A helical lysine marks this site on human DDX59, a probable ATP-dependent RNA helicase: the CDR3 backbone of the starting nanobody gathers around it with hydrogen bonds. All structures and binding effects described here are computed, not measured.

Target sequence: NVRQIILWVEDPAKKKKLFEILNDKKLFKPPVLVFVDCKLGADLLSEAVQKITGLKSISIHSEKSQIERKNILKGLLEGDYEVVVSTGVLGRGLDLISVRLVVNFDMPSSMDEYVHQIGRVGRLGQNGTAITFINNNSKRLFWDIAKRVKPTGSILPPQLLNSP

Starting nanobody: QVQLQESGGGLVQPGSSLRLSCAASGFTFDDYVMHWVRQAPGKGPEWVSSIRKSGGDTNYATSVKGRFSISRDNPSKTLYLQMNSLRPEDSAVYYCARYGNDFGPYELSGFDYRGQGTQVTVSS

Structure prediction before any mutation:
């Protein structure tokens, strides 16, 4: 089971919201996977997580070698890293990874990608949470997100529901 | 607004001890890794020590390891640096700091130095 939470977060507020989630004893359950739109963003945000919160954080994306990516994922499972920040493309190749919390820092560009990313949570009989930051940049997906999440009973942001 | 106020510096002889304090306000102090950074005349800033939000995980520059001890008291929003066996090369203005997060969607803006610092002068 995956608890899907949708939060309305404007781009300048996303870092602060992420740090609040990672410091929240009820939500933060390592290992954590954070998805972003771009490789440079993954590098910068993983550094920011480490520097602000002190959590062991690293990035993963296509410019890392296959050996590096394998070692990072092994480290996440073994507790060497508490947080991994990844681009969305690599999420489809992470079939062996199961985490307690996924944060879609950037909303993926398609619902297929969204489903794949939240599918990293709660595998192997564990419950988990997927939190997704949304704003007007992902307006074309609002109907699809509402259709998927509304039946789960999660409260959707009014800004999403009130969008034409 | 982030405010950091350092105190506890002074003029001391080599081998002496000092305890620096930093009072923090304007942010959720408990959620941040906190740092001490020092700057000697004519030199760039030098990172000294850091402490994670829980108070348990500490790190030190090689030059101070074994002599300095960082601690924090989250209820009073205060950061401390106990400096023992002080040497002339420890003379500097000492600042407490946190990373700023007001720049860009992903990156930090570097250390926020909001206080005046506290001067530590060892001998001569």
């Amino acid at each position: 089971n995956v608890r899907q939470i949708i939060l309305w977060v404007e781009d300048p507020a996303k870092k602060k919201k992420l740090f609040e989630i990672l410091n929240d004893k009820k939500l933060f359950k390592p290992p954590v996977l954070v998805f972003v739109d771009c490789k440079l963003g993954a590098d910068l945000l993983s550094e920011a997580v480490q520097k602000i919160t002190g959590l062991k954080s690293i990035s993963i994306h296509s410019e890392k070698s296959q050996i590096e990516r394998k070692n990072i994922l092994k480290g996440l499972l073994e507790g060497d890293y508490e947080v991994v920040v990844s681009t969305g493309v690599l999420g489809r190749g992470l079939d062996l990874i199961s985490v307690r919390l996924v944060v879609n820092f950037d909303m993926p560009s398609s619902m297929d990608e969204y489903v794949h990313q939240i599918g990293r949570v709660g595998r192997l009989g564990q419950n988990g949470t997927a939190i997704t930051f949304i704003n007007n940049n992902s307006k074309r997906l609002f109907w699809d997100i509402a259709k998927r999440v509304k039946p789960t009973g999660s409260i959707l942001p009014p800004q999403l529901l009130n969008s034409p | 607004q982030v405010q950091l106020q350092e105190s506890g510096g002074g003029l001391v002889q080599p081998g002496s001890s000092l305890r620096l304090s930093c009072a923090a306000s304007g942010f959720t102090f408990d959620d941040y890794v906190m740092h001490w950074v020092r700057q000697a005349p004519g030199k760039g800033p030098e990172w000294v020590s850091s402490i994670r939000k829980s108070g348990g995980d500490t790190n030190y520059a090689t030059s101070v390891k074994g002599r300095f001890s960082i601690s924090r008291d989250n209820p009073s929003k205060t950061l401390y640096l106990q400096m023992n066996s002080l040497r002339p090369e420890d003379s500097a203005v000492y600042y407490c700091a946190r990373y700023g997060n007001d720049f860009g969607p992903y990156e930090l803006s570097g250390f926020d130095y909001r206080g005046q610092g506290t001067q530590v002068t060892v001998s001569s």

Numbering runs sequentially along each chain, with no antibody scheme. Each variant is made from, and compared with, the parent sequence, meaning the best design so far.

The first variant combines Tyr32Val and Phe103Gly. Binder Tyr32, in CDR1, rests against target Ile52, and the backbone of Phe103, in CDR3, hydrogen-bonds to target Lys15. The prediction for the pair: no change in binding. Val32 and Gly103 only graze those partners, while binder Val33 gains contact with target Lys51. Neither aromatic ring seems essential. The parent sequence stays.

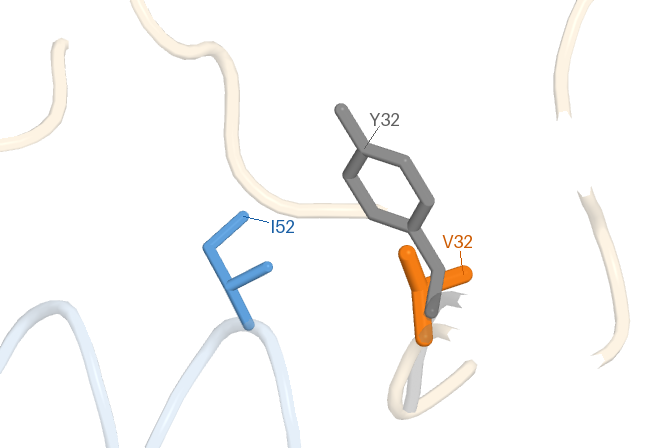
Tyr32Val beside target Ile52, with the old side chain in gray, the new one in orange and the target in blue. Throughout, dashed lines are the polar contacts of just the one model drawn; the text follows the consensus of the predictions, so the two can differ.

Tyr99Asp and Glu107Tyr both alter CDR3. Tyr99 lies against target Lys51, while Glu107 touches target Leu44 and bonds through its backbone to Lys15. For the binder carrying both, predicted association is disfavored relative to the parent sequence. The variant has no reliable pose, so contacts cannot explain the loss or assign it to either change.

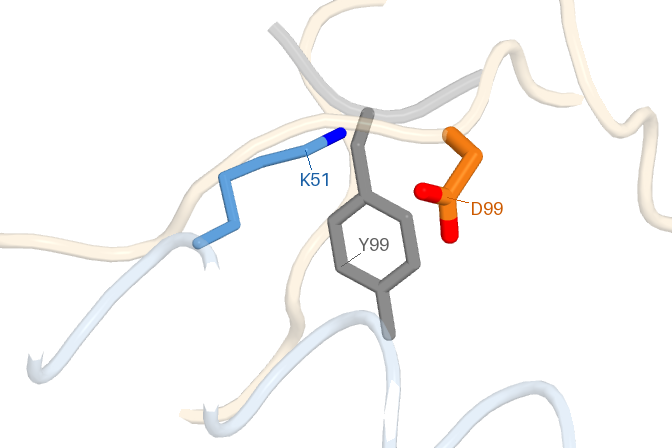
Tyr99Asp near target Lys51, with the old binder laid onto the new pose.

Phe103Thr and Glu107Asp replace CDR3 residues whose backbones bond to target Lys15, with Glu107 also touching target Leu44. Per the model, binding moves downward. The binder's placement is uncertain. Since position 103 tolerates glycine in the first variant, the shortened side chain at 107 is the likelier cause, though it is not tested alone.

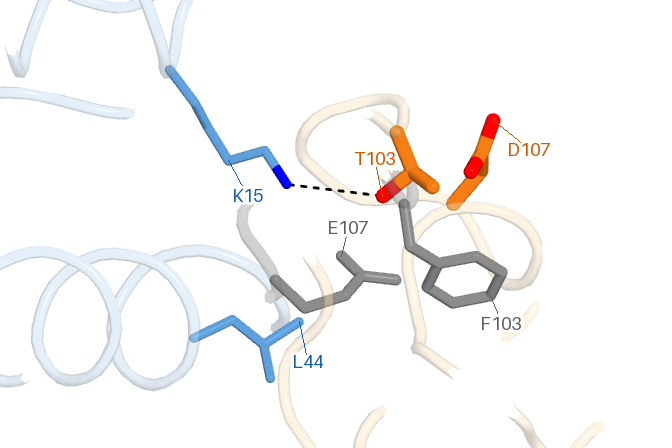
Phe103Thr and Glu107Asp with target Lys15 and Leu44.

Phe103Ser comes with Pro105Arg, also in CDR3. Phe103 has its backbone bond to target Lys15, and Pro105 only brushes target Asp11, Lys15 and Phe105. In the computed ranking, the pair appears to boost binding. Ser103 keeps the backbone bond. Arg105 forms salt bridges with target Asp11, Asp37 and Asp106 and lies against Phe105 and Lys14, while binder Tyr106 gains a hydrogen bond to target Asp37. Placing a cation among these aspartates plausibly outweighs repulsion from target Lys14. Both changes enter the parent sequence.

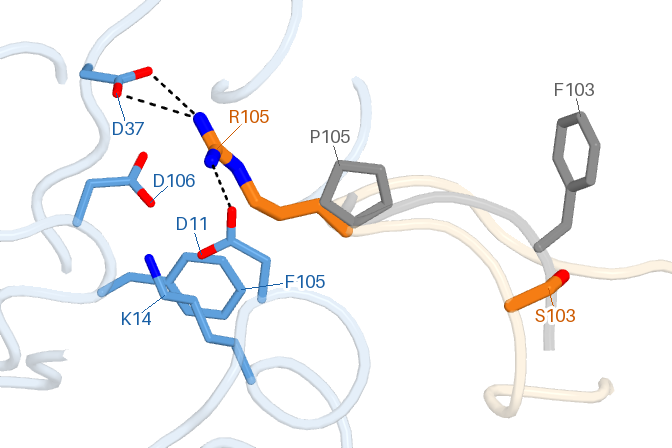
Pro105Arg and Phe103Ser with target Asp11, Lys14, Asp37, Phe105 and Asp106.

Tyr99Gly removes the CDR3 ring that lies against target Lys51. The expected effect is that binding gets much weaker, and no dependable pose emerges. This single change shows that the model relies on Tyr99. The ring may both cover the lysine's aliphatic stem and brace the base of the loop, which flexible glycine cannot do.

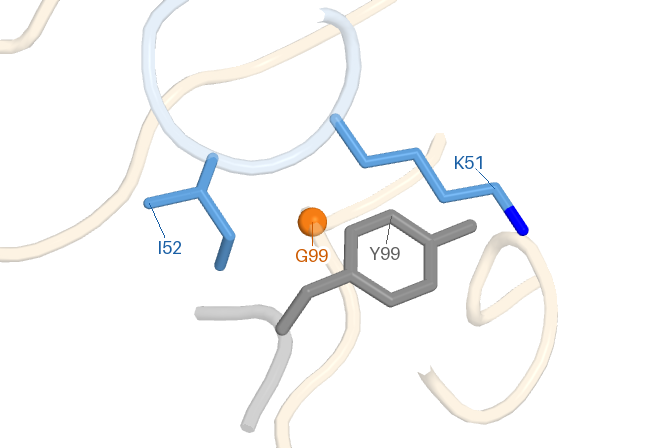
Tyr99Gly with target Lys51 and Ile52.

Lys53Ala trims a CDR2 side chain that hydrogen-bonds to target Asn23. Predicted affinity is flat. Ala53 scarcely reaches target Asn23 and Thr53, but binder Asp31 takes up hydrogen bonding to Asn23, although it also nears the like charge of target Glu20. The exchange may roughly balance, and the change is not kept.

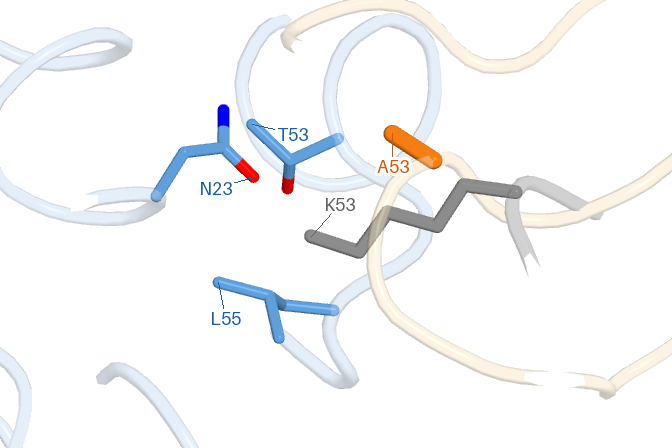
Lys53Ala with target Asn23, Thr53 and Leu55.

Lys53Trp puts a bulky ring in place of the same partner of target Asn23. The modelled result: about the same binding. Trp53 leans on target Thr53 and bonds to its backbone, binder Asp31 again bonds to target Asn23, and binder Arg52 gains a salt bridge with target Glu82. The lysine's hydrogen bond seems replaceable, but bulk brings no net benefit. The parent sequence is unchanged.

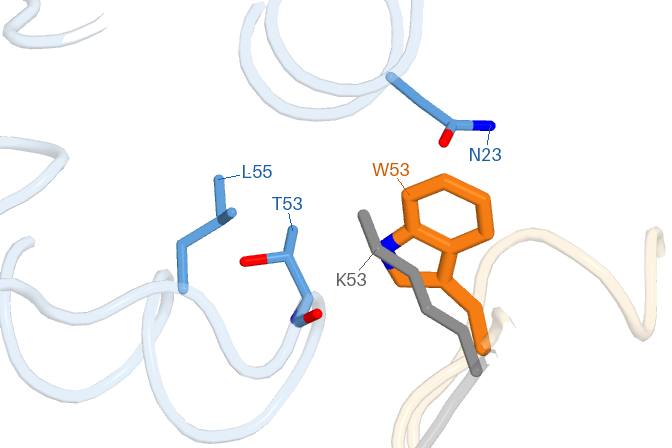
Lys53Trp with target Asn23, Thr53 and Leu55.

Ser103Asp and Arg105Pro return to CDR3, where the Ser103 backbone bonds to target Lys15 and Arg105 pairs with the target's aspartates. For this binder, computed association is less favorable than for the parent sequence. No pose can be trusted. Losing the salt bridges is a reasonable explanation, and a new negative charge near the acidic patch could add to the cost.

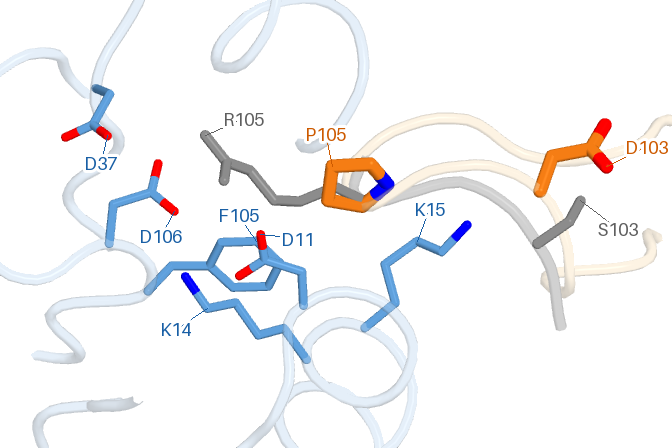
Arg105Pro and Ser103Asp with target Asp11, Lys14, Lys15, Asp37, Phe105 and Asp106.

Tyr99His with Arg105Pro replaces both the ring on target Lys51 and the arginine in the acidic patch. Per the model, binding moves sharply downward. The binding geometry is unresolved. The drop is larger than in the preceding variant, which shares Arg105Pro, suggesting that histidine is a poor substitute for Tyr99. The variants also differ at position 103, however.

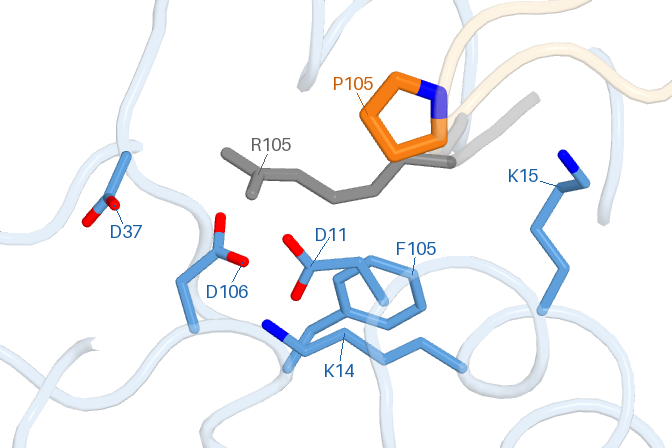
Arg105Pro with target Asp11, Lys14, Lys15, Asp37, Phe105 and Asp106.

Lys53Gly removes altogether the CDR2 side chain that bonds to target Asn23. In the prediction, this appears to strengthen binding. Gly53 makes no lasting contact itself, but binder Arg52 gains contact with target Leu55 and a salt bridge with Glu82, and binder Val33 meets target Lys51. As alanine and tryptophan are both neutral here, glycine's backbone freedom may be what lets the loop settle. The salt bridge alone is an unlikely explanation, since the tryptophan variant has it too. Gly53 is carried forward.

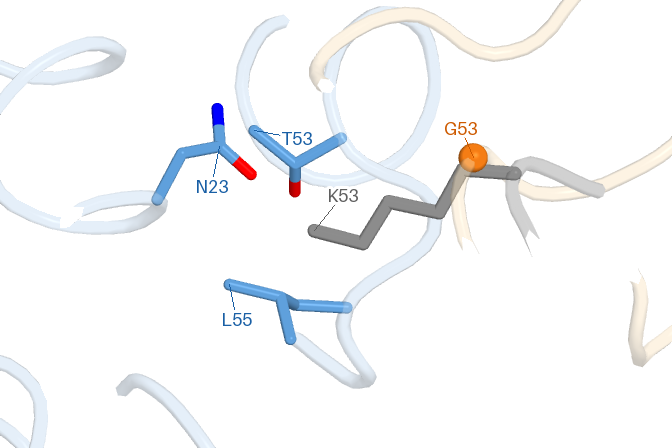
Lys53Gly with target Asn23, Thr53 and Leu55.

Val33Ala in CDR1 is paired with Asn101Tyr in CDR3. In the current parent sequence, Val33 touches target Lys51, Ile52 and Thr53 and shares a backbone hydrogen bond with Ile52, while Asn101 touches target Phe19 and Ile52. The predicted effect is that binding gets much stronger. Tyr101 spans target Lys15, Lys16, Phe19 and Ile52, and Ala33 keeps the backbone bond and the Thr53 contact. Binder His35 and Gly53 now bond to the backbones of target Lys51 and Thr53, respectively, and binder Tyr99 reaches target Ile52. The new ring probably covers a nonpolar surface edged by lysine stems, while the smaller alanine may allow a closer approach. Neither change is tested alone, and both join the parent sequence.

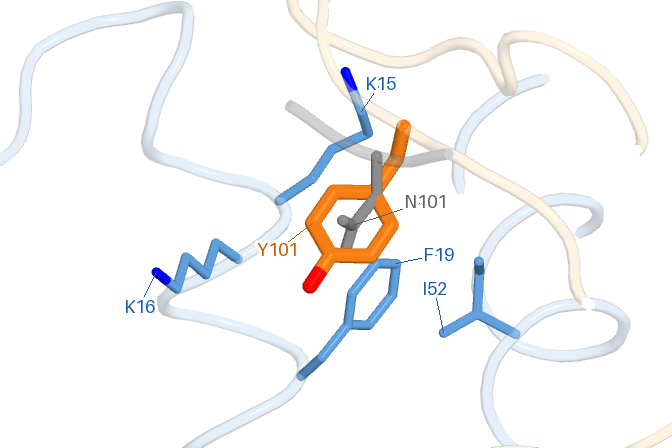
Asn101Tyr with target Lys15, Lys16, Phe19 and Ile52.

Arg52Gly and Asp57Glu both lie in CDR2. Arg52 rests on target Gly54 and Leu55 and pairs with Glu82, a charge that binder Asp57 also sits near. With these changes, modelled association is disfavored relative to the parent sequence. Gly52 hardly meets the target, and Glu57 reaches target Lys56 but stays near Glu82. The variant probably suffers from giving up the attraction while keeping the repulsion.

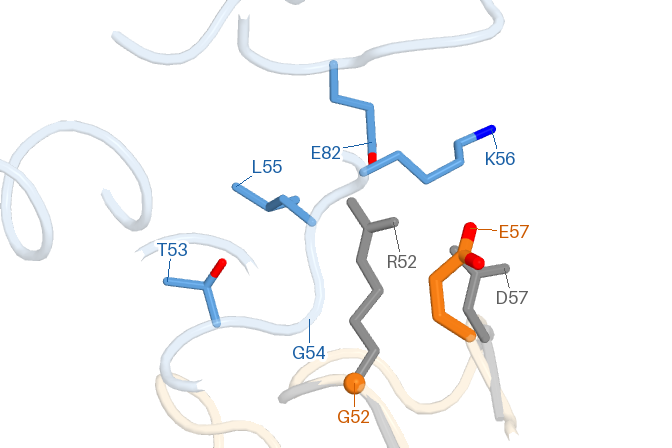
Arg52Gly and Asp57Glu with target Thr53, Gly54, Leu55, Lys56 and Glu82.

Asp57Tyr and Tyr101Gln replace the acid near target Glu82 and the ring across target Lys15, Lys16, Phe19 and Ile52. Computed binding moves downward. Tyr57 touches target Lys56 and removes the like-charge pairing, but Gln101 retains only target Phe19. The reduced coverage at 101 seems to outweigh any relief at 57, even with a new bond from binder Arg52 to the backbone of target Gly54.

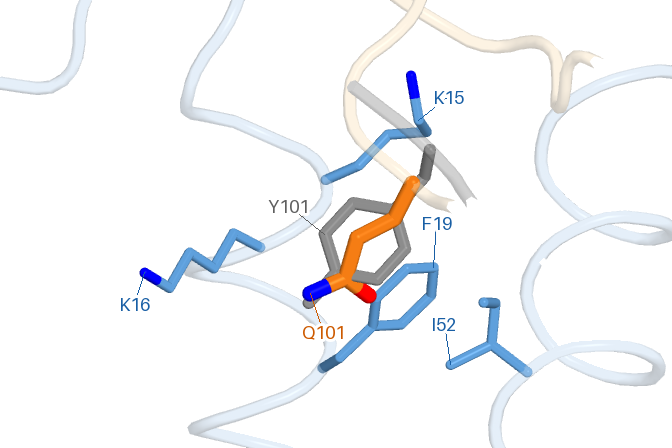
Tyr101Gln with target Lys15, Lys16, Phe19 and Ile52.

Leu108Gln changes a CDR3 residue seated on target Ala48, Lys51 and Ile52. In the model, it appears to compromise binding. Gln108 touches the same residues, but a polar amide likely suits this largely nonpolar helix face less well. Elsewhere, binder Asp31 and Gly53 lose their backbone bonds to target Asn23 and Thr53, and binder Tyr99 leaves target Ile52. Leu108 stays.

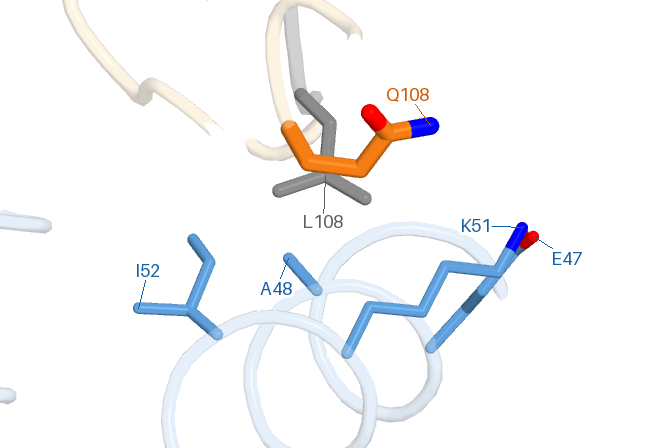
Leu108Gln with target Glu47, Ala48, Lys51 and Ile52.

The best design of the series carries Val33Ala, Lys53Gly, Asn101Tyr, Phe103Ser and Pro105Arg. It is predicted to bind far better than the start, with a confidently modelled interface.

Final nanobody: QVQLQESGGGLVQPGSSLRLSCAASGFTFDDYAMHWVRQAPGKGPEWVSSIRGSGGDTNYATSVKGRFSISRDNPSKTLYLQMNSLRPEDSAVYYCARYGYDSGRYELSGFDYRGQGTQVTVSS

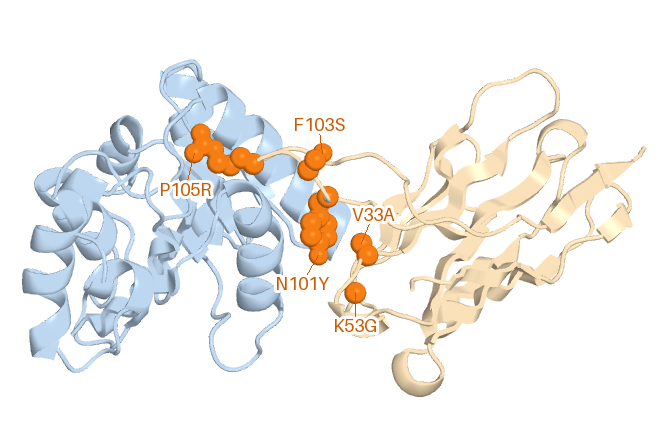
The whole final complex, with the target in pale blue, the binder in pale orange and the side chains that differ from the start as orange spheres.

The predictions favor a binder whose CDR3 covers the target's helices with aromatic and aliphatic side chains: Tyr99 on target Lys51 and Ile52, Tyr101 over target Phe19 and the neighboring lysines, and Leu108 against target Ala48. They also favor arginine at binder position 105, facing target Asp11, Asp37 and Asp106. Binder Tyr106, never varied, nestles by target Val36, Leu44, Leu45 and Phe105, while the backbone at binder positions 103, 104 and 107 holds target Lys15.

In CDR1 and CDR2, the preferred combination is a small residue at 33 and glycine at 53, both bonding backbone to backbone with the target, plus Arg52 opposite target Glu82. Binder positions 32 and 103 seem not to need rings. The predictions argue most directly against removing the Tyr99 ring or making position 108 polar. From paired changes, they also argue against replacing binder Arg52, Tyr101, Arg105 or Glu107.